# Reading the interface of a minibinder for an NTF2 family protein

The target is a nuclear transport factor 2 (NTF2) family protein from Alphaproteobacteria, or possibly one domain of it. Its site combines helix and loop residues, with aromatic and aliphatic side chains alongside arginines.

Target sequence: MIRRTEAMTLAFNTGEARQWYELARPADDVTLMAPFGGPTVRGFDSGPDYLARLSRLYRNGDARLEGMEAYASEDLIVLAFVERQRIEVHGLPSQDWSLRVTQVYRRDGADWELVHRHADPMVRALPLERVAAIARGD

Starting binder, 68 residues: NLPTRAELLRMAERVRRLLDDPDADDAEVEAAFARFRSAHVQAVYGGEPDLDEVQEEFDELLPRLRAR

The two are predicted to dock like this:
Amino acid sequence: MIRRTEAMTLAFNTGEARQWYELARPADDVTLMAPFGGPTVRGFDSGPDYLARLSRLYRNGDARLEGMEAYASEDLIVLAFVERQRIEVHGLPSQDWSLRVTQVYRRDGADWELVHRHADPMVRALPLERVAAIARGD
Amino acid sequence: NLPTRAELLRMAERVRRLLDDPDADDAEVEAAFARFRSAHVQAVYGGEPDLDEVQEEFDELLPRLRAR
């Protein structure tokens, strides 16, 4: 699962949304918590128009997974790690886009499906006052 | 709630009007575009349908902002 997760991250960071989809195998009930905040996204549209739009978000990225922790039962795998990456994000210049990530996979027969991803950019500790301002929406 | 297509097109229209105004405040133009960019990313990530026109606006407006 760890090597597949690394391949997924690289595919997403280079705009290969179809390849990401095939590796991630998102469940019908998948939940996604985006690194830029906002409501939890529920479900995943695998249509070609959606995948094309998704593939335009991230460009020219690399990826290295760091600090991997894995917790497993018969039917669930939880991975917690840092994505160390530099990416062009939706027309922003290439920048450090390292994220703290938790991903949950559920067994689906002989394979695994992604049921949850949470990511945030809080890899570097921030002054408490800045965190408070973010929480207020400033 | 995720931004709707209509909200995104209104944001894009505001950016276009500011870019068309040679006397517009640069900070106001940049802030309007930043709001549009952020809303657009959230809508795409969240699976908002029918965003082709919004993408076309983004692709047209970004180079104009950079040239300013």

The binder's second helix rests against target Phe36, Leu57 and His90, while its third helix reaches target Arg53, Arg56, His90 and Gly91. All structures and outcomes here come from computed models of the interface, not from measurement. Each variant is built on and compared with the incumbent, the best design so far.

## H40Y and Y45F

Problem: What follows from exchanging two aromatic side chains on binder helix 2?

Solution: The pair is predicted to be neutral and is not kept. Binder Tyr40 still touches target His90 but loses histidine's hydrogen bond to it, while Phe45 retains the tyrosine's contacts. That bond and the Tyr45 hydroxyl both appear dispensable.

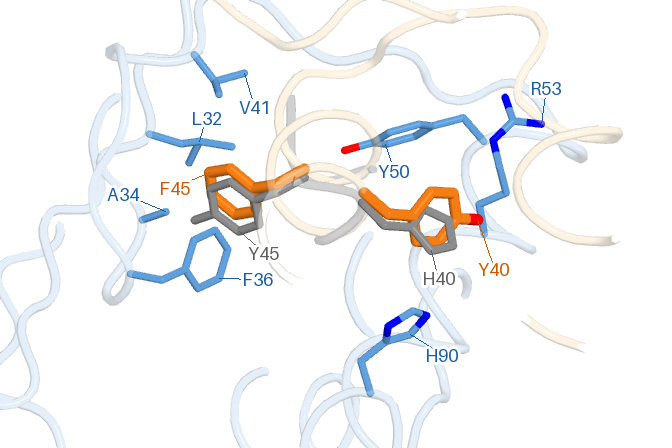
H40Y and Y45F, with old side chains gray, new ones orange and target residues, including Phe36, Tyr50 and His90, blue. Only one of the repeated predictions is pictured each time, with dashes for its possible hydrogen bonds; the description keeps to bonds found in a majority of the models.

## R37Y and P49Y

Problem: How does the binder fare with new tyrosines in helix 2 and the following loop?

Solution: It is a poorer predicted binder. Binder Arg37 lay against target His90 and Leu92, and Pro49 grazed target Arg53. The variant cannot be placed reliably, so contacts cannot show which change is responsible.

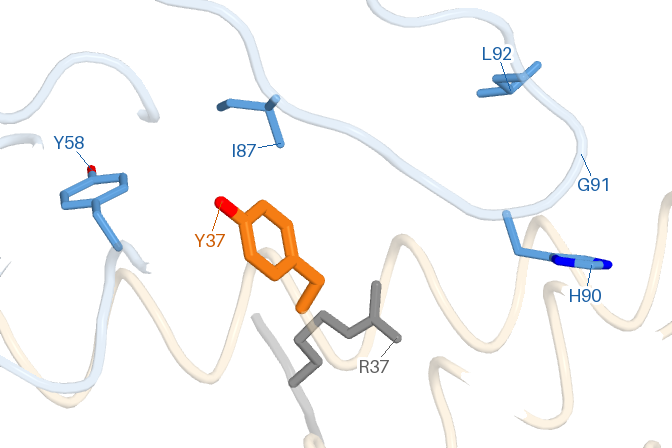
R37Y with target His90, Gly91 and Leu92.

## N1D, R37K and G47F

Problem: What is the effect of an acidic first residue, a lysine in helix 2 and a loop phenylalanine?

Solution: The variant underperforms in silico, and its placement is uncertain. Binder Asn1 and Gly47 only brushed target Pro39 and Tyr50, respectively. Lysine may not reproduce arginine's fit against target His90, or the loop may need glycine's flexibility.

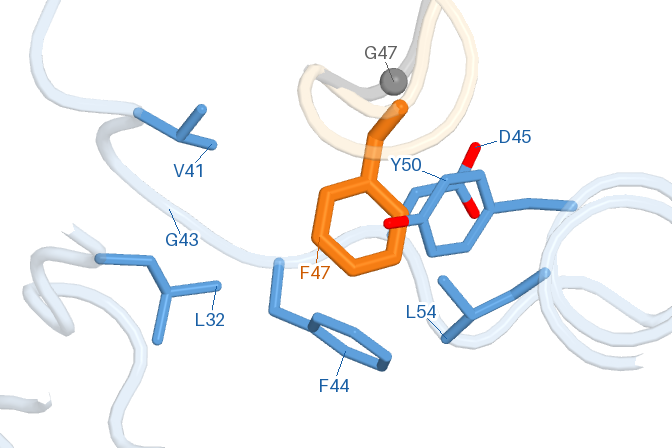
G47F laid onto the earlier design's pose, with target Phe44, Asp45 and Tyr50.

## V41H, Y45W and F58Q

Problem: What happens when two hydrophobic helix positions turn polar and a tyrosine becomes tryptophan?

Solution: By the model, binding is less likely, and no dependable arrangement emerges. Binder Val41 met target Phe36, Leu57 and His90; binder Tyr45 also met Phe36, and binder Phe58 met His90. Burying polar groups or fitting a larger ring could each be costly.

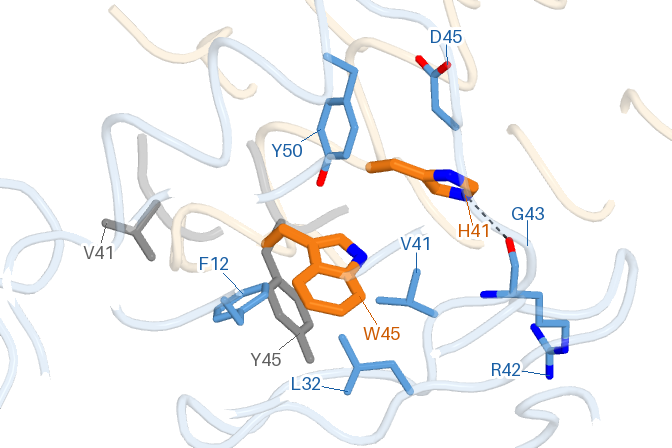
V41H and Y45W with target Phe12, Leu32 and Tyr50.

## Q55L

Problem: Does leucine in place of glutamine on binder helix 3 matter?

Solution: The variant performs about the same in silico and is set aside. Either side chain lies against target Arg56, so the amide seems unnecessary. Elsewhere, binder Tyr45 trades contact with target Leu32 and Val41 for Leu57.

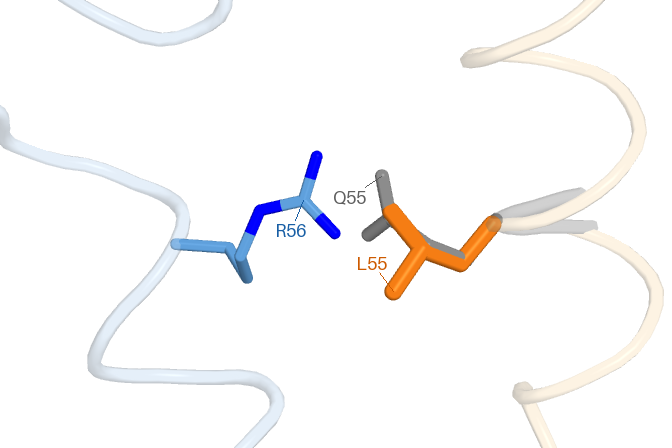
Q55L with target Arg56.

## R37Q, V44T and F58L

Problem: How does the binder respond to losing a charge, gaining a hydroxyl and giving up a ring on its helices?

Solution: It is expected to be a weaker binder, with no trustworthy placement. Binder Val44 touched target Arg53 and Leu57, where threonine's hydroxyl may be poorly accommodated. Binder Arg37 and Phe58 both touched target His90, so any of the changes could contribute.

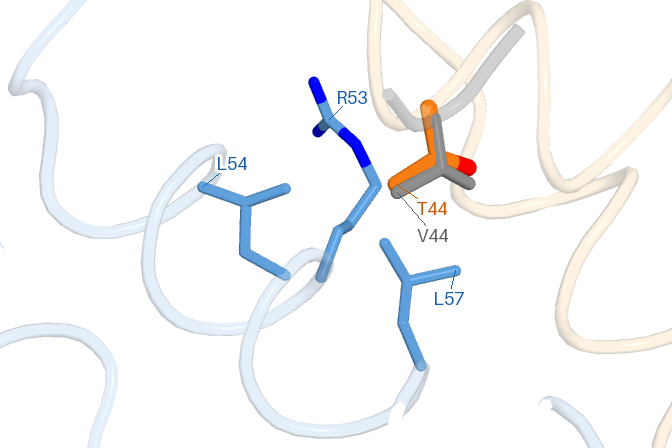
V44T with target Arg53, Leu54 and Leu57.

## E56D

Problem: What comes of shortening an acidic side chain on binder helix 3?

Solution: The change is predicted to be beneficial, and this variant replaces the starting design as the incumbent. Neither glutamate nor aspartate contacts the target steadily here. Binder Gln42 gains a hydrogen bond to the backbone of target Gly37, but the contacts offer no direct explanation.

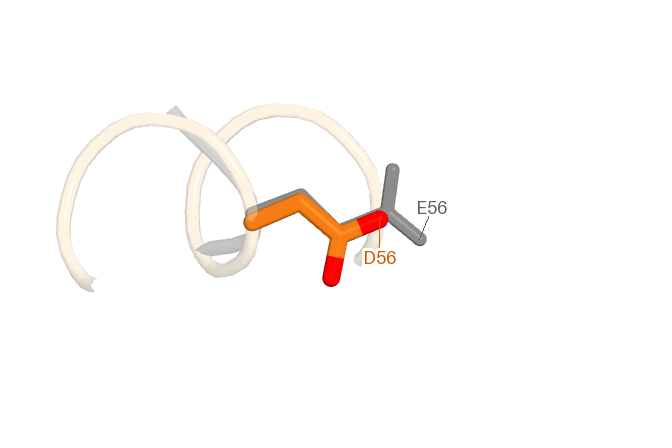
E56D, with no target residue close enough to draw.

## V41F and E48Q

Problem: What do a larger hydrophobic residue on helix 2 and a neutralized loop acid do?

Solution: They give a better predicted binder, and both are carried forward. Binder Phe41 keeps valine's contacts with target Phe36, Leu57 and His90 and also reaches Tyr58 and Val89. Binder Gln48, like the glutamate, hardly meets target Arg53.

Fuller occupation of a hydrophobic pocket plausibly outweighs the contacts lost by binder Leu2, Gln42 and Tyr45, although V41F is not tested alone.

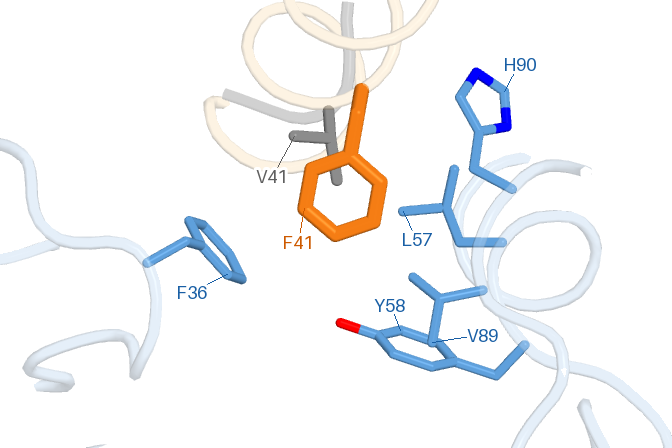
V41F with target Phe36, Leu57, Tyr58, Val89 and His90.

## L51I and Q55L

Problem: How does leucine at binder position 55 combine with isoleucine in the preceding loop?

Solution: The combination underperforms in silico. Binder Leu55 adds target Arg53 to the existing Arg56 contact, and binder Asp52 regains a salt bridge to Arg53, which position 51 still only skims. These added contacts do not explain the decline.

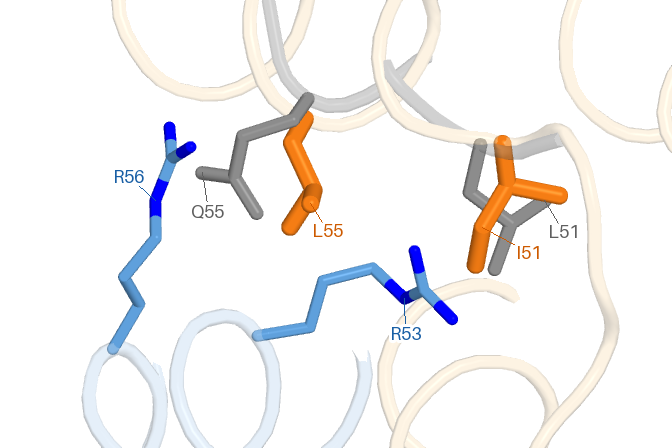
L51I and Q55L with target Arg53 and Arg56.

## N1S and H40D

Problem: What results from serine at the binder's N-terminus and aspartate on helix 2?

Solution: Predicted binding is about unchanged, so the incumbent stays. Binder Asp40 preserves the hydrogen bond to target His90 without histidine's packing, and position 1 has no steady contact either way. New contacts from binder Gln42, Val44 and Tyr45 bring no net gain.

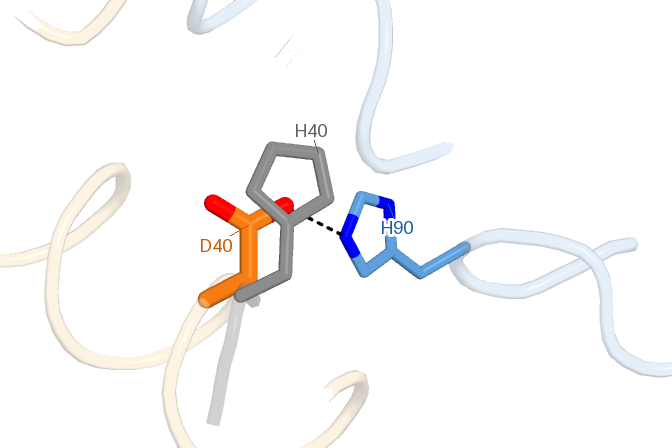
H40D with target His90.

## Y45K and L51I

Problem: What if a helix 2 tyrosine becomes lysine, together with the loop isoleucine?

Solution: This variant outperforms the incumbent in silico and takes its place. Binder Lys45 gives up the ring's contacts with target Ala34, Phe36 and Val41, keeps the backbone hydrogen bond to target Tyr50, and leans on target Leu57. Binder Ile51 remains peripheral, and Asp52 again pairs with target Arg53.

Lysine's hydrocarbon stem may supply enough nonpolar contact, though the two changes are not separated here.

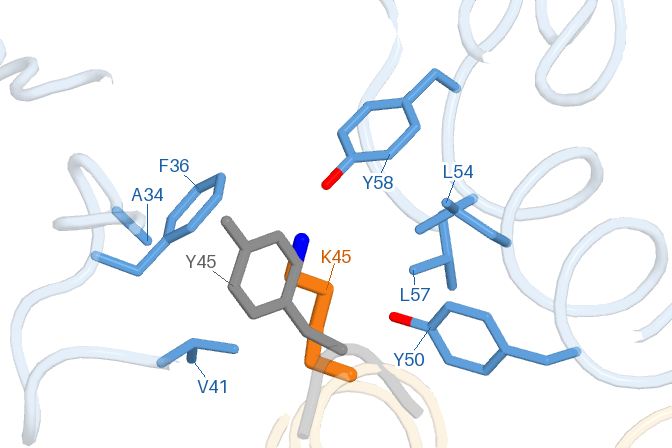
Y45K with target Phe36, Tyr50, Leu57 and Tyr58.

## T4S and Q55L

Problem: How does Q55L fare beside a serine in the binder's N-terminal loop?

Solution: The variant is a far poorer predicted binder. Binder Leu55 adds contact with target Arg53 and a backbone hydrogen bond to target Arg56, which also forms salt bridges with binder Asp56 and Asp59. Position 4 has no steady contact before or after, so the interface leaves the drop unexplained.

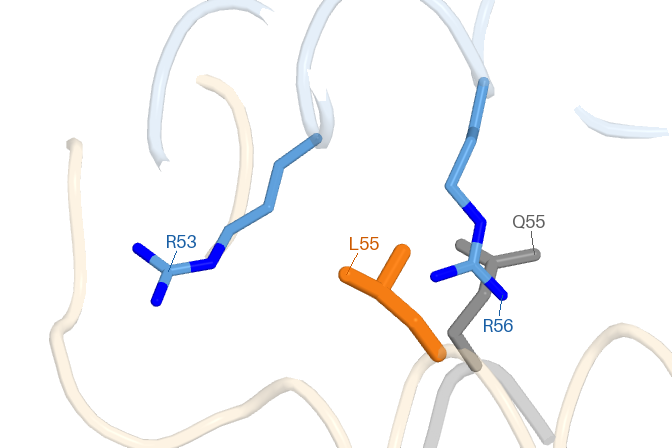
Q55L with target Arg53 and Arg56.

## F41A and I51L

Problem: What follows from alanine on helix 2 and a return to leucine in the loop?

Solution: The model makes binding far less likely and cannot settle on a placement. Alanine lacks the ring that binder Phe41 set against target Phe36, Leu57, Val89 and His90. An emptied pocket is the likelier cause, since binder Ile51 scarcely reached target Arg53.

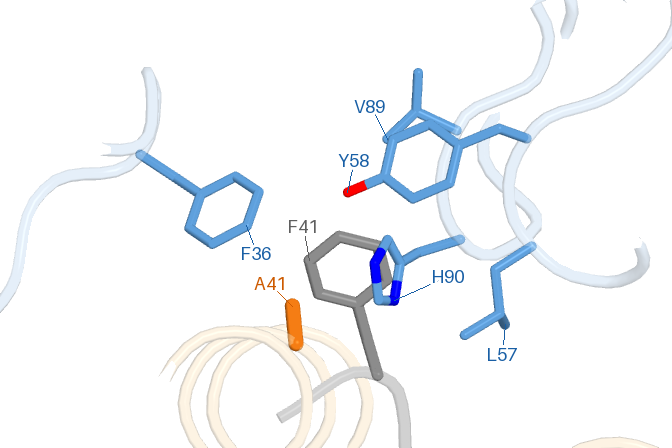
F41A with target Phe36, Leu57, Tyr58, Val89 and His90.

## Q48R, F58A and L62G

Problem: What is the effect of a loop arginine and two smaller residues on helix 3?

Solution: The set is predicted to be strongly deleterious. Binder position 58 loses target His90, position 62 loses its light touch on target Gly91, and binder Arg66 loses its hydrogen bond to that glycine's backbone. Binder Arg48 stays marginal at target Arg53.

Gains by binder Arg37, Phe41 and Ile51 do not compensate. Lost packing and glycine's tendency to loosen helices are both plausible causes.

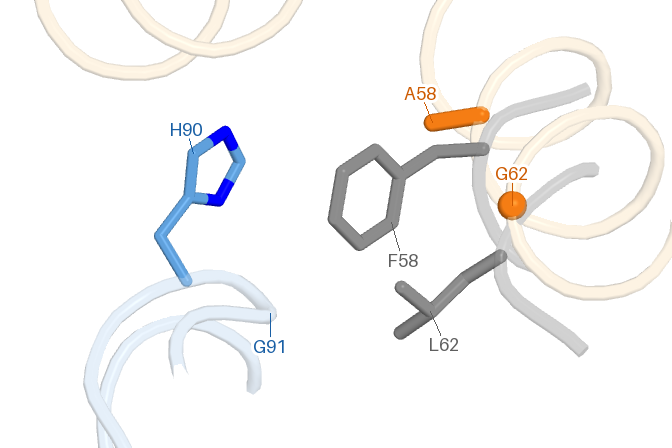
F58A and L62G with target His90 and Gly91.

## H40D, Q55L and D59E

Problem: What happens when two previously tried changes accompany a longer acid on helix 3?

Solution: The result is expected to be a stronger binder and becomes the incumbent. Binder Glu59 forms salt bridges with target Arg56 and Arg59, where the previous aspartate had no steady contact. Binder Asp40 keeps histidine's contacts with target His90, and binder Leu55 spans target Arg53 and Arg56. Binder Asp56 also pairs with target Arg56, while binder Phe58 and Leu62 settle against target Gly91.

Glutamate's extra reach is an appealing explanation, since earlier variants with H40D or Q55L brought no gain, but only the combination is tested.

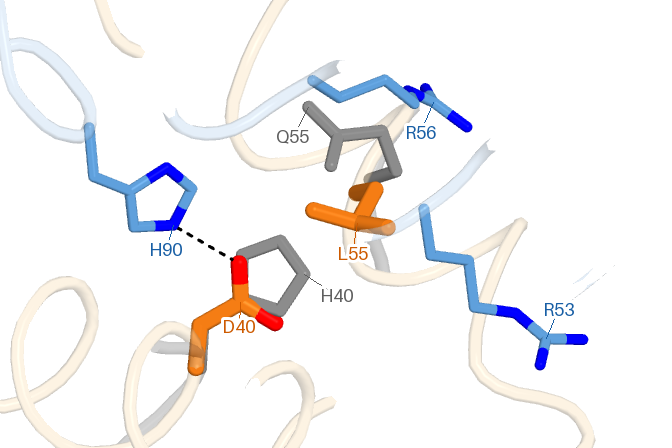
H40D and Q55L with target Arg53, Arg56 and His90.

## L18M and P63A

Problem: How do methionine in binder helix 1 and alanine in helix 3 affect the design?

Solution: It underperforms badly in silico, with no reliable docking arrangement. Neither original residue touched the target steadily, so contacts give no explanation. An effect on the binder's own fold is possible.

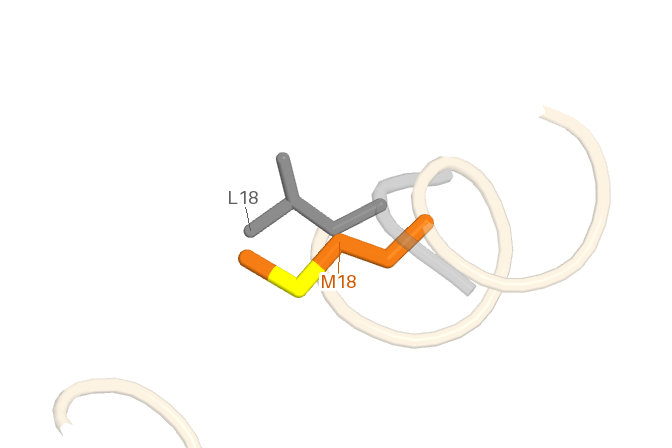
L18M laid onto the earlier design's pose, with no target residue close enough to draw.

## D26R and P63A

Problem: What if P63A comes with a charge reversal on helix 2?

Solution: This pair is predicted to be neutral and is not adopted. Neither position engages the target, though binder Arg66 gains a salt bridge to target Glu88 and binder Phe58 loses target Gly91. P63A is tolerated here, which suggests that the preceding decline involved L18M.

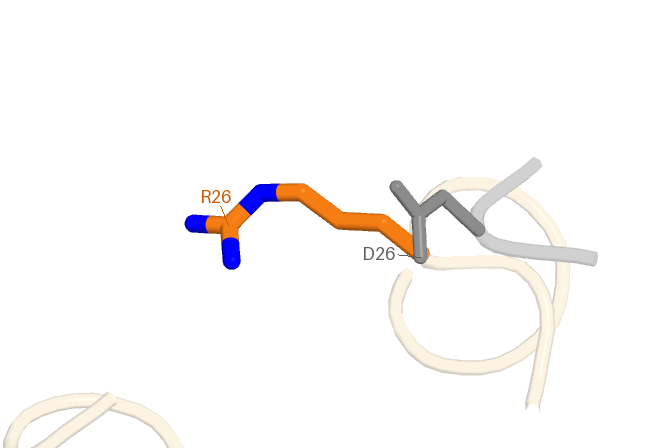
D26R, with no target residue near enough to show.

## F41R

Problem: What does arginine do in place of the phenylalanine at binder position 41?

Solution: It yields a far poorer predicted binder whose position on the target is uncertain. The ring contacted target Phe36, Leu57, Tyr58, Val89 and His90. This lone change confirms the position's importance in the model, probably because a largely nonpolar pocket cannot satisfy a buried charge.

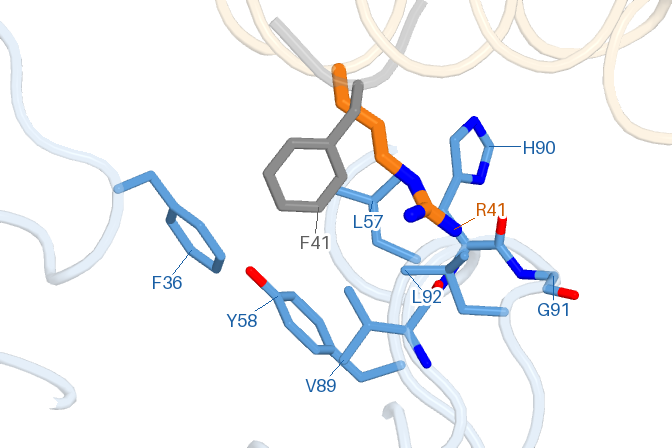
F41R laid onto the earlier design's pose, with target Phe36, Leu57, Tyr58, Val89 and His90.

## R35E and E57R

Problem: What comes of opposite charge reversals on binder helices 2 and 3?

Solution: The variant is expected to be a much weaker binder. Neither position contacts the target steadily before or after, but binder Arg66 loses its hydrogen bond to the backbone of target Gly91. Altered electrostatics within the binder may contribute, as the contacts explain little of so large a drop.

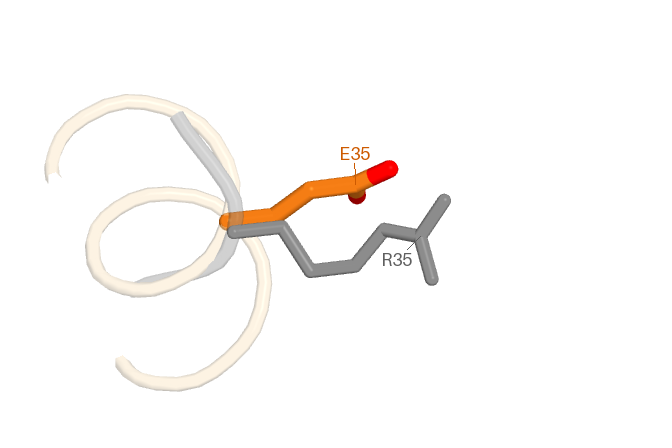
R35E, with no target residue close enough to draw.

## The final design and what the target wants

The overall best design carries H40D, V41F, Y45K, E48Q, L51I, Q55L, E56D and D59E, and is a far better predicted binder than the start.

Final sequence: NLPTRAELLRMAERVRRLLDDPDADDAEVEAAFARFRSADFQAVKGGQPDIDEVLDEFEELLPRLRAR

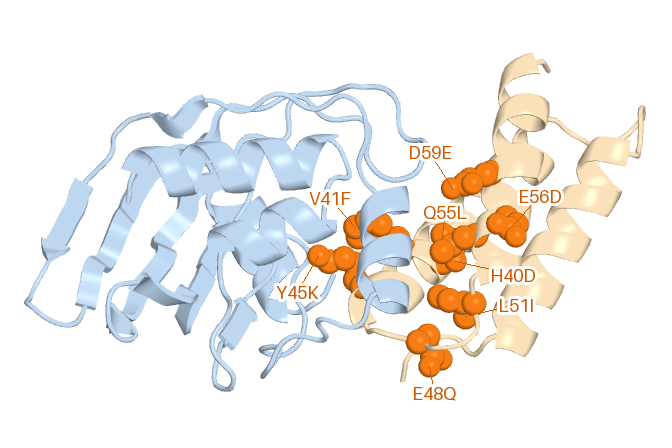
The final complex, with the target pale blue, the binder pale orange and side chains that differ from the start as orange spheres.

The predictions favor phenylalanine at binder position 41, in the pocket formed by target Phe36, Leu57, Tyr58, Val89 and His90. Around the target loop from His90 to Leu92, they favor keeping binder Arg37, the hydrophobic Phe58 and Leu62, and the hydrogen bond donor Arg66, although that evidence is indirect or comes from combined changes. Binder position 40 accepts histidine, tyrosine or aspartate. Position 45 need not be aromatic, since lysine joins binder Val44 against target Leu57.

Facing target Arg53, Arg56 and Arg59, the favored design places the acidic Asp52, Asp56 and Glu59, while the value of its Leu55 appears to depend on accompanying changes. The predictions argue against a tiny or positively charged residue at binder position 41 and against stripping hydrophobic side chains from helix 3. They also caution against assuming that extra contacts always help or that changes outside the interface are harmless.